Tuning a minibinder against a MarR family regulator

The target, a MarR family transcriptional regulator from Pseudomonadota: MKVQEMAGHLIRRLNQTSTHIFAKQMQEDGVDLTPVQFAAMDTIASNPGIDQAGVAAKIAYDRATIGGVIDRLVQKGHVTRTVSEKDRRAREVRLTETGRALFQEILPKVERMQDEMLQELTPQERRIFLDLSRKALGKSAPQETD

The starting design, a 91-residue minibinder: QSKEEAKALIRFFLAQDPELRKAYREFRRFKKEGNDSSADMAHEQFAQLFSQLSYAFGIYNEAFLSFVFSYVYNNFDDFDFDDDDFDDDDQ

The site on the target combined helix surfaces with two loops. One side ran from loop residues D32, L33 and T34 into helical P35, V36 and Q37, with T19 and A23 nearby. The other ran from loop residues Y61 and D62 into a helix bearing R63, A64, T65, V69, R72 and K76. The binder faced this surface with its third and fourth helices.

All the structures and changes in binding described here were computed, not measured. Each variant was made from, and compared with, the best design so far, called the working design. Below, target residues are labelled as such, and all others belong to the binder.

1. Y73K made predicted binding far weaker. Y73, on helix 4, had rested against target R72, and with lysine there the binder could not be placed reliably. An aromatic ring can lie along an arginine, whereas lysine brings a second positive charge, so repulsion and lost packing were plausible causes. Y73 stayed.

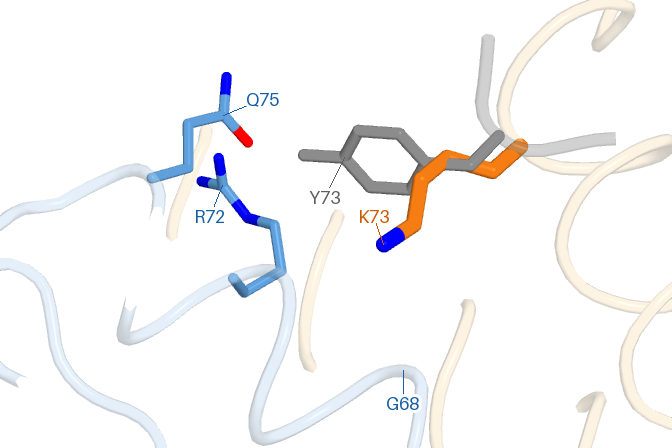
Y73K near target G68, R72 and Q75, with the old side chain in gray, the new one in orange and target residues in blue. In every panel, a dashed line is a polar contact in that particular model; the discussion ignores those that don't recur across predictions.

2. After Y73W, the binder showed about the same predicted affinity as the working design. Tryptophan still lay against target R72, suggesting that either ring could serve. Elsewhere, gains such as a salt bridge from D40 to target R72 came with lost hydrogen bonds from Y55 to target D62 and from S66 to the backbone of target A64. The substitution was not kept.

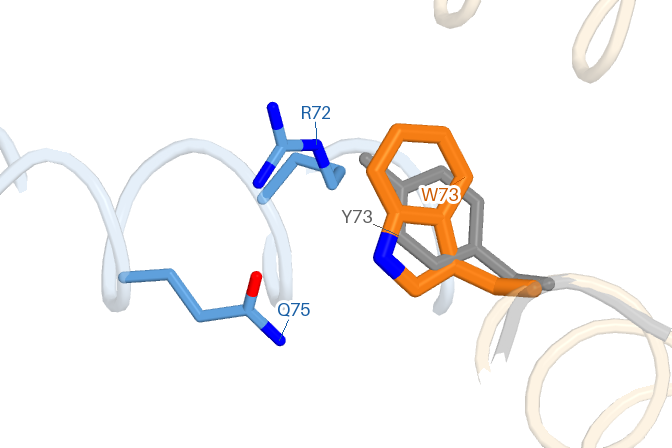
Y73W beside target R72 and Q75.

3. My read on the prediction for S37T: probably no real difference. S37, on helix 3, had hydrogen-bonded to target D32. Threonine, another small side chain with a hydroxyl, kept that bond and added a backbone hydrogen bond to the same residue, with no evident benefit. The working design was unchanged.

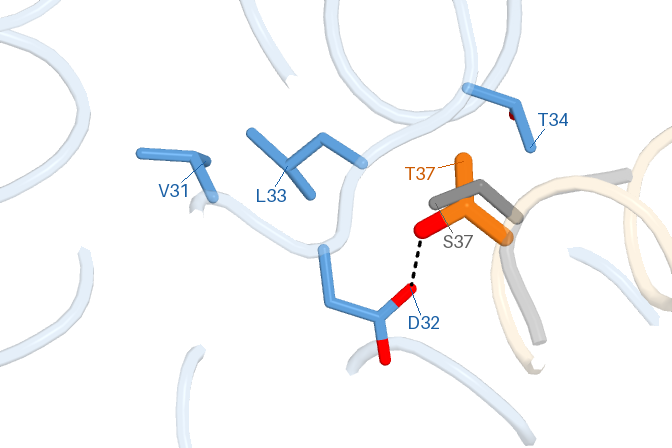
S37T beside target V31, D32, L33 and T34.

4. The predicted consequence of S37Y was strengthened binding. Serine's side-chain hydrogen bond to target D32 gave way to a backbone one, while the new ring settled against target A23, L33 and T34. M41 also gained contact with target P35. The larger side chain probably covered a partly nonpolar patch that serine and threonine could not reach. S37Y entered the working design.

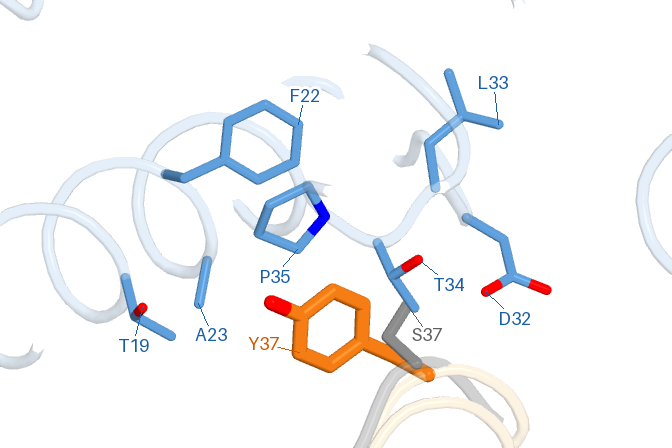
S37Y among target T19, F22, A23, D32, L33, T34 and P35.

5. D36S appeared beneficial to predicted binding. D36, on helix 3, had held its negative charge close to that of target D32. Serine formed a hydrogen bond with that residue instead, so the gain likely came from turning a repulsion into an attraction. D36S was carried forward alongside S37Y.

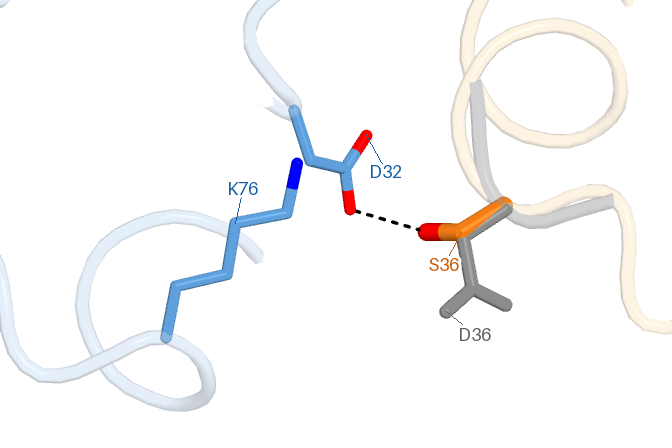
D36S near target D32 and K76.

6. Y73W, now on the D36S+S37Y background, made no real difference to modelled binding. The ring again lay against target R72, while D40 traded its packing against that arginine for a salt bridge. Enlarging the aromatic side chain seemed to offer nothing extra, and tyrosine remained.

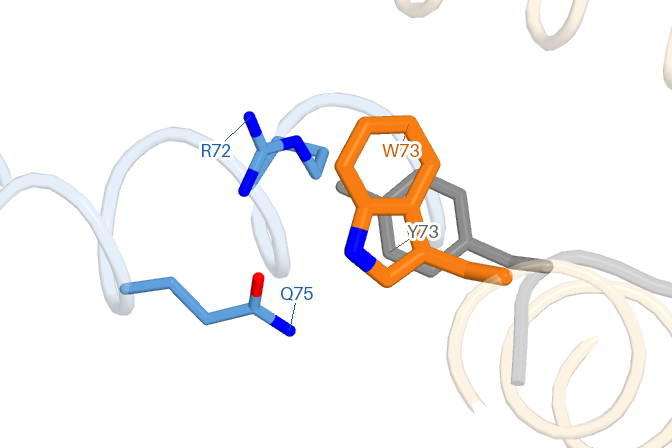
Y73W with target R72 and Q75.

7. After E44P, the binder showed a large loss in predicted affinity. E44, on helix 3, had hydrogen-bonded to target T34 and nestled against target T34 and V69. The proline variant had no dependable binding arrangement. Proline cannot supply that side-chain bond and tends to disrupt helices, and either effect could have contributed. E44 was retained.

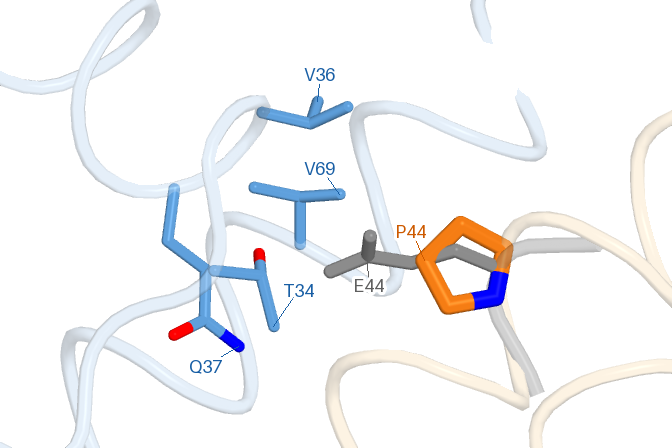
E44P laid onto the earlier design's pose, with target T34, V36, Q37 and V69.

8. My read on E62A: probably no real change in computed affinity. E62, on helix 4, had leaned on target R63 and formed a salt bridge with it, whereas alanine touched target A64. Hydrogen bonds appeared from Y55 to target D62 and from S66 to the backbone of target A64, while S51 lost its bond to target D62 and E44 its contact with target V69. These exchanges may have cancelled out. E62 stayed.

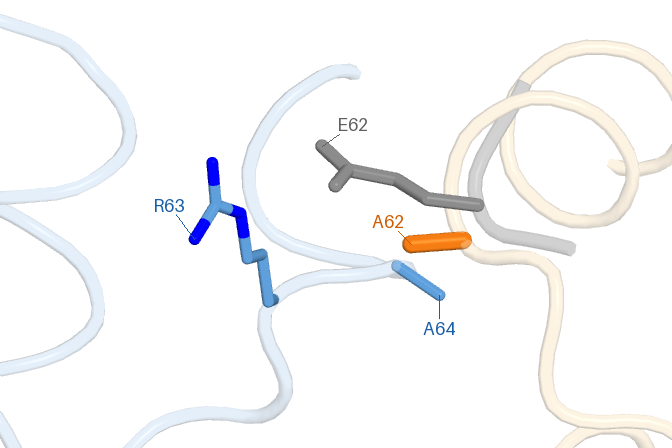
E62A beside target R63 and A64.

9. The modelled consequence of S51R was greatly weakened binding. S51, on helix 3, had hydrogen-bonded to target D62. Arginine might seem a natural partner for an aspartate, yet no convincing complex emerged. Perhaps the long side chain could not fit where serine did. It was discarded.

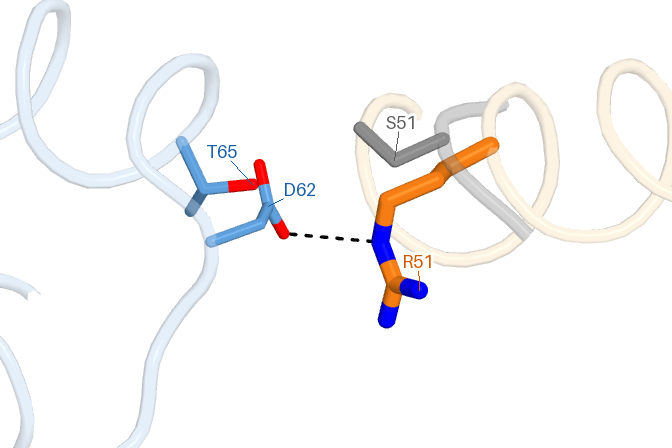
S51R near target D62 and T65.

10. L65N appeared to benefit computed binding. At this helix 4 position, leucine and asparagine alike only grazed target A64, so the local contacts did not explain the gain. Elsewhere, E44 came against target V36, and loop residue Y60 gained packing and a hydrogen bond with target D62, suggesting an indirect effect. The working design became D36S+S37Y+L65N.

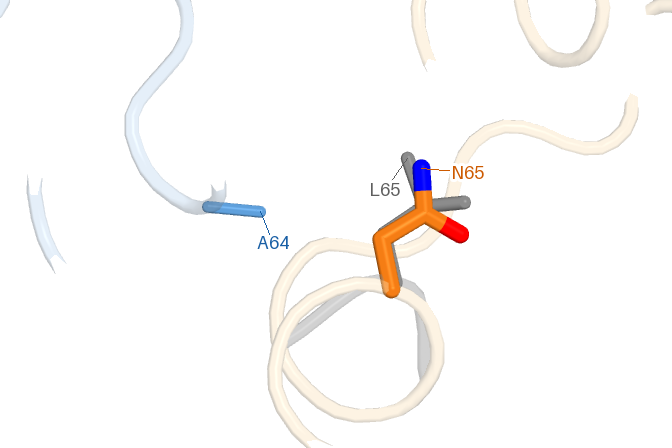
L65N beside target A64.

11. D40K made predicted binding much weaker. D40, on helix 3, had sat near the like charge of target D32, but it also hydrogen-bonded to target Q37, touched target R72 and formed a salt bridge with target K76. Lysine left the binder's placement uncertain. Reversing the charge probably cost more beside the basic residues than it gained beside the acidic one. D40 was kept.

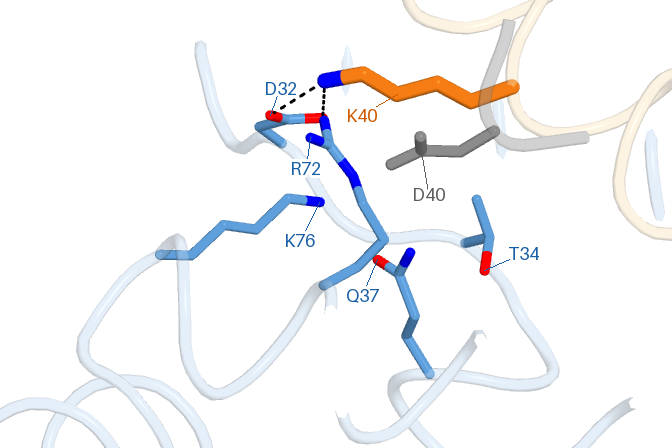
D40K among target D32, T34, Q37, R72 and K76.

12. After Q48A, predicted affinity was level with the working design. Q48, on helix 3, had rested on target Y61, while alanine merely brushed target T65. Target R72 picked up a hydrogen bond from S36 and a salt bridge from D40. Either these compensated or the glutamine had contributed little. Q48A was not adopted.

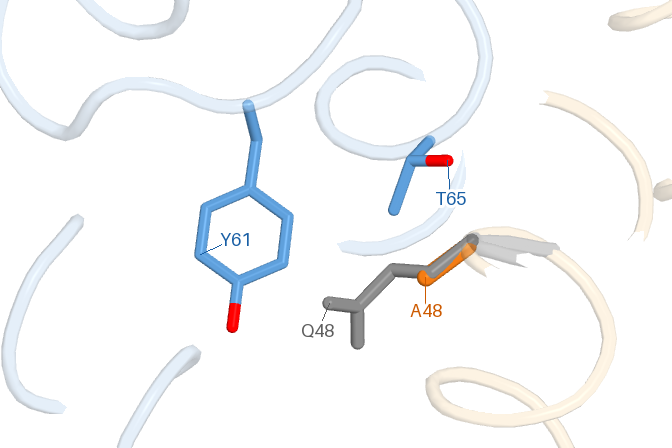
Q48A near target Y61 and T65.

13. My read on M41F: probably much the same modelled affinity. M41, on helix 3, had covered target T34 and P35. Phenylalanine covered target T19 and P35, and Y37 gained contact with target M26. The patch seemed to accept a different hydrophobic shape without rewarding it, and methionine stayed.

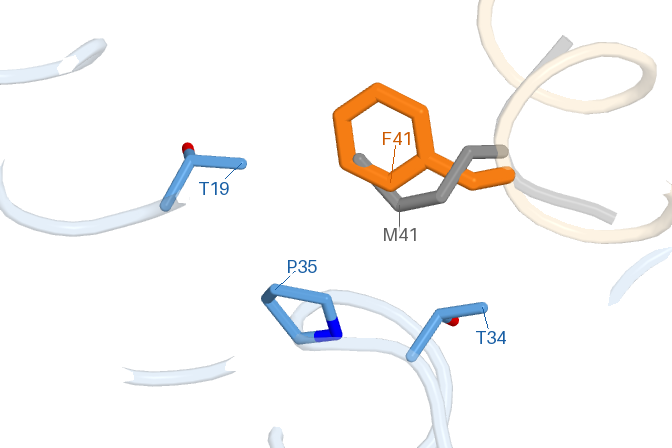
M41F beside target T19, T34 and P35.

14. The predicted consequence of E62A, now with L65N in place, was weakened binding. The salt bridge and packing with target R63 vanished again, but this time alanine hardly reached target A64 and no new hydrogen bonds appeared. E44 also lost contact with target V36. The salt bridge probably mattered when nothing replaced it, a reminder that a substitution's effect can depend on its background. E62 remained.

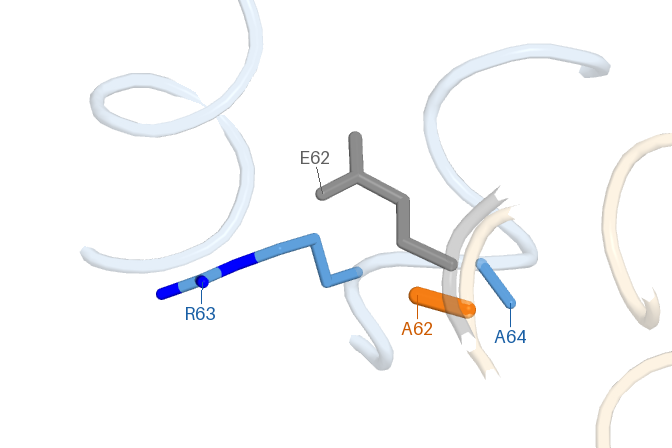
E62A with target R63 and A64.

15. E44Q appeared detrimental to predicted binding. Glutamate had hydrogen-bonded to target T34 and fitted against target T34, V36 and V69. Glutamine kept only the contact with target V36, and Y60 lost a hydrogen bond to the backbone of target A64. Since the side chains are similar in size, the carboxylate itself seemed important. The substitution was dropped.

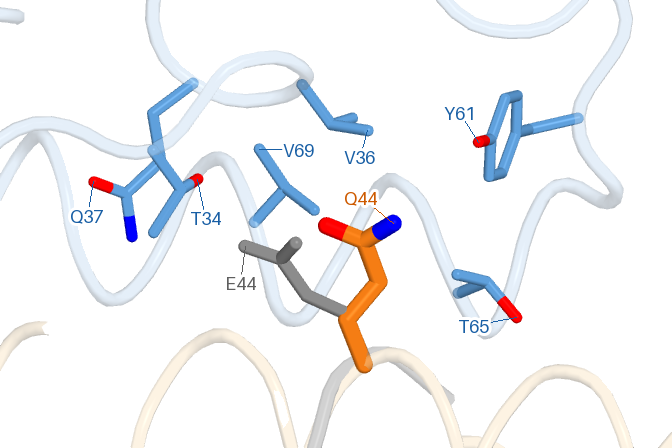
E44Q among target T34, V36, Q37, Y61, T65 and V69.

16. F69N made computed binding essentially no different. F69, on helix 4, had lain across target A64 and T65. Asparagine instead hydrogen-bonded to the backbone of target A64, while E44 lost contact with target V36. A polar bond apparently could stand in for the ring's packing here. The working design kept F69.

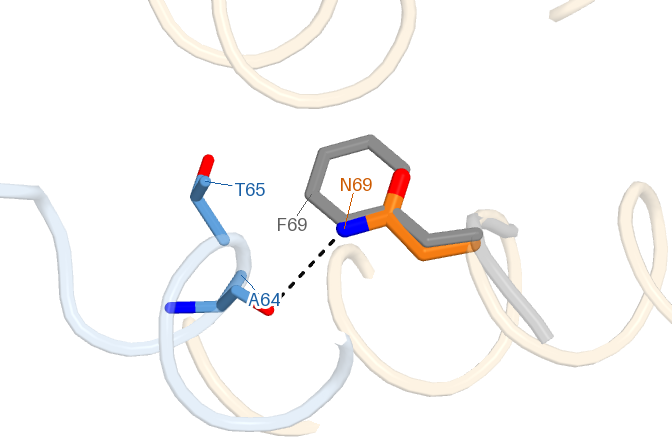
F69N beside target A64 and T65.

17. After E44D, the binder showed a steep fall in predicted affinity. Aspartate preserved the charge but lost the hydrogen bond to target T34 and only skimmed target T34, V36 and V69. Being one carbon shorter, it probably could not reach. Together with E44Q, this suggested that the position needed both the length and the carboxylate of glutamate, which stayed.

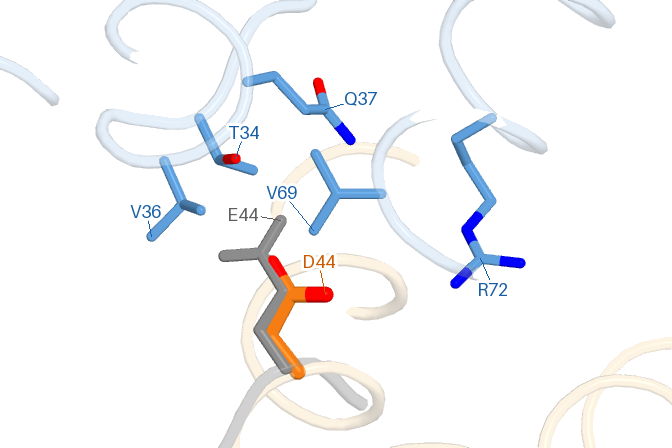
E44D among target T34, V36, Q37, V69 and R72.

18. My read on the prediction for M41L: probably no meaningful change. Leucine kept methionine's contact with target T34 but not with target P35, and E44 slipped away from target V36. As with phenylalanine, another hydrophobic side chain seemed adequate. M41L was not carried forward.

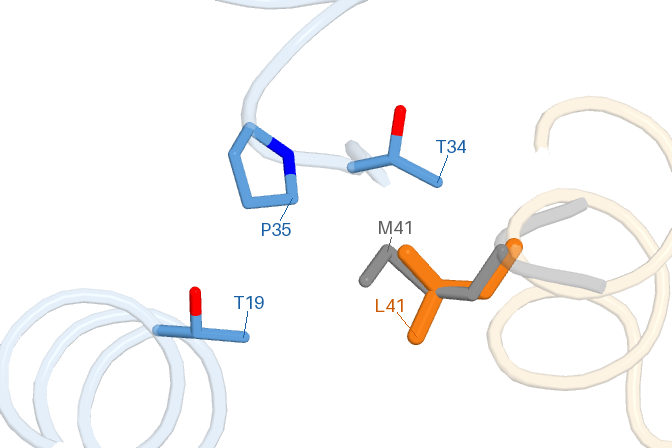
M41L beside target T19, T34 and P35.

The best design overall was D36S+S37Y+L65N. It was predicted to bind far better than the starting design, and its interface was modelled with confidence.

The final sequence: QSKEEAKALIRFFLAQDPELRKAYREFRRFKKEGNSYSADMAHEQFAQLFSQLSYAFGIYNEAFNSFVFSYVYNNFDDFDFDDDDFDDDDQ

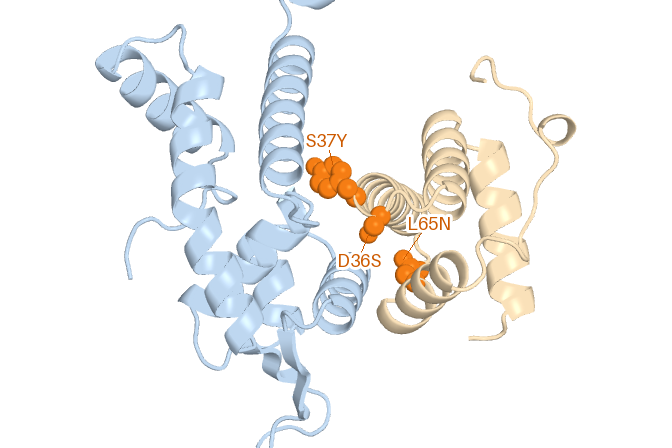
The whole final complex, with the target in pale blue, the binder in pale orange and the D36S, S37Y and L65N side chains as orange spheres.

So what did this target want from a binder? The predictions favored an interface built around helix 3. Glutamate at 44 reached target T34, V36 and V69, aspartate at 40 engaged target Q37, R72 and K76, and a small serine at 51 bonded to target D62, as did the loop's Y60. They also favored a neutral hydrogen-bond donor at 36 beside target D32, and a large aromatic at 37 over target A23, L33 and T34. Position 41 accepted each hydrophobic side chain tried, and 48 tolerated alanine.

On helix 4, the predictions favored an aromatic at 73 against target R72, glutamate at 62 opposite target R63, at least in the final background, and asparagine over leucine at 65, possibly for indirect reasons. Position 69 took either phenylalanine or asparagine. The substitutions to avoid were lysine at 40 or 73, near the target's basic residues, arginine at 51, and shortening, neutralizing or replacing with proline the glutamate at 44.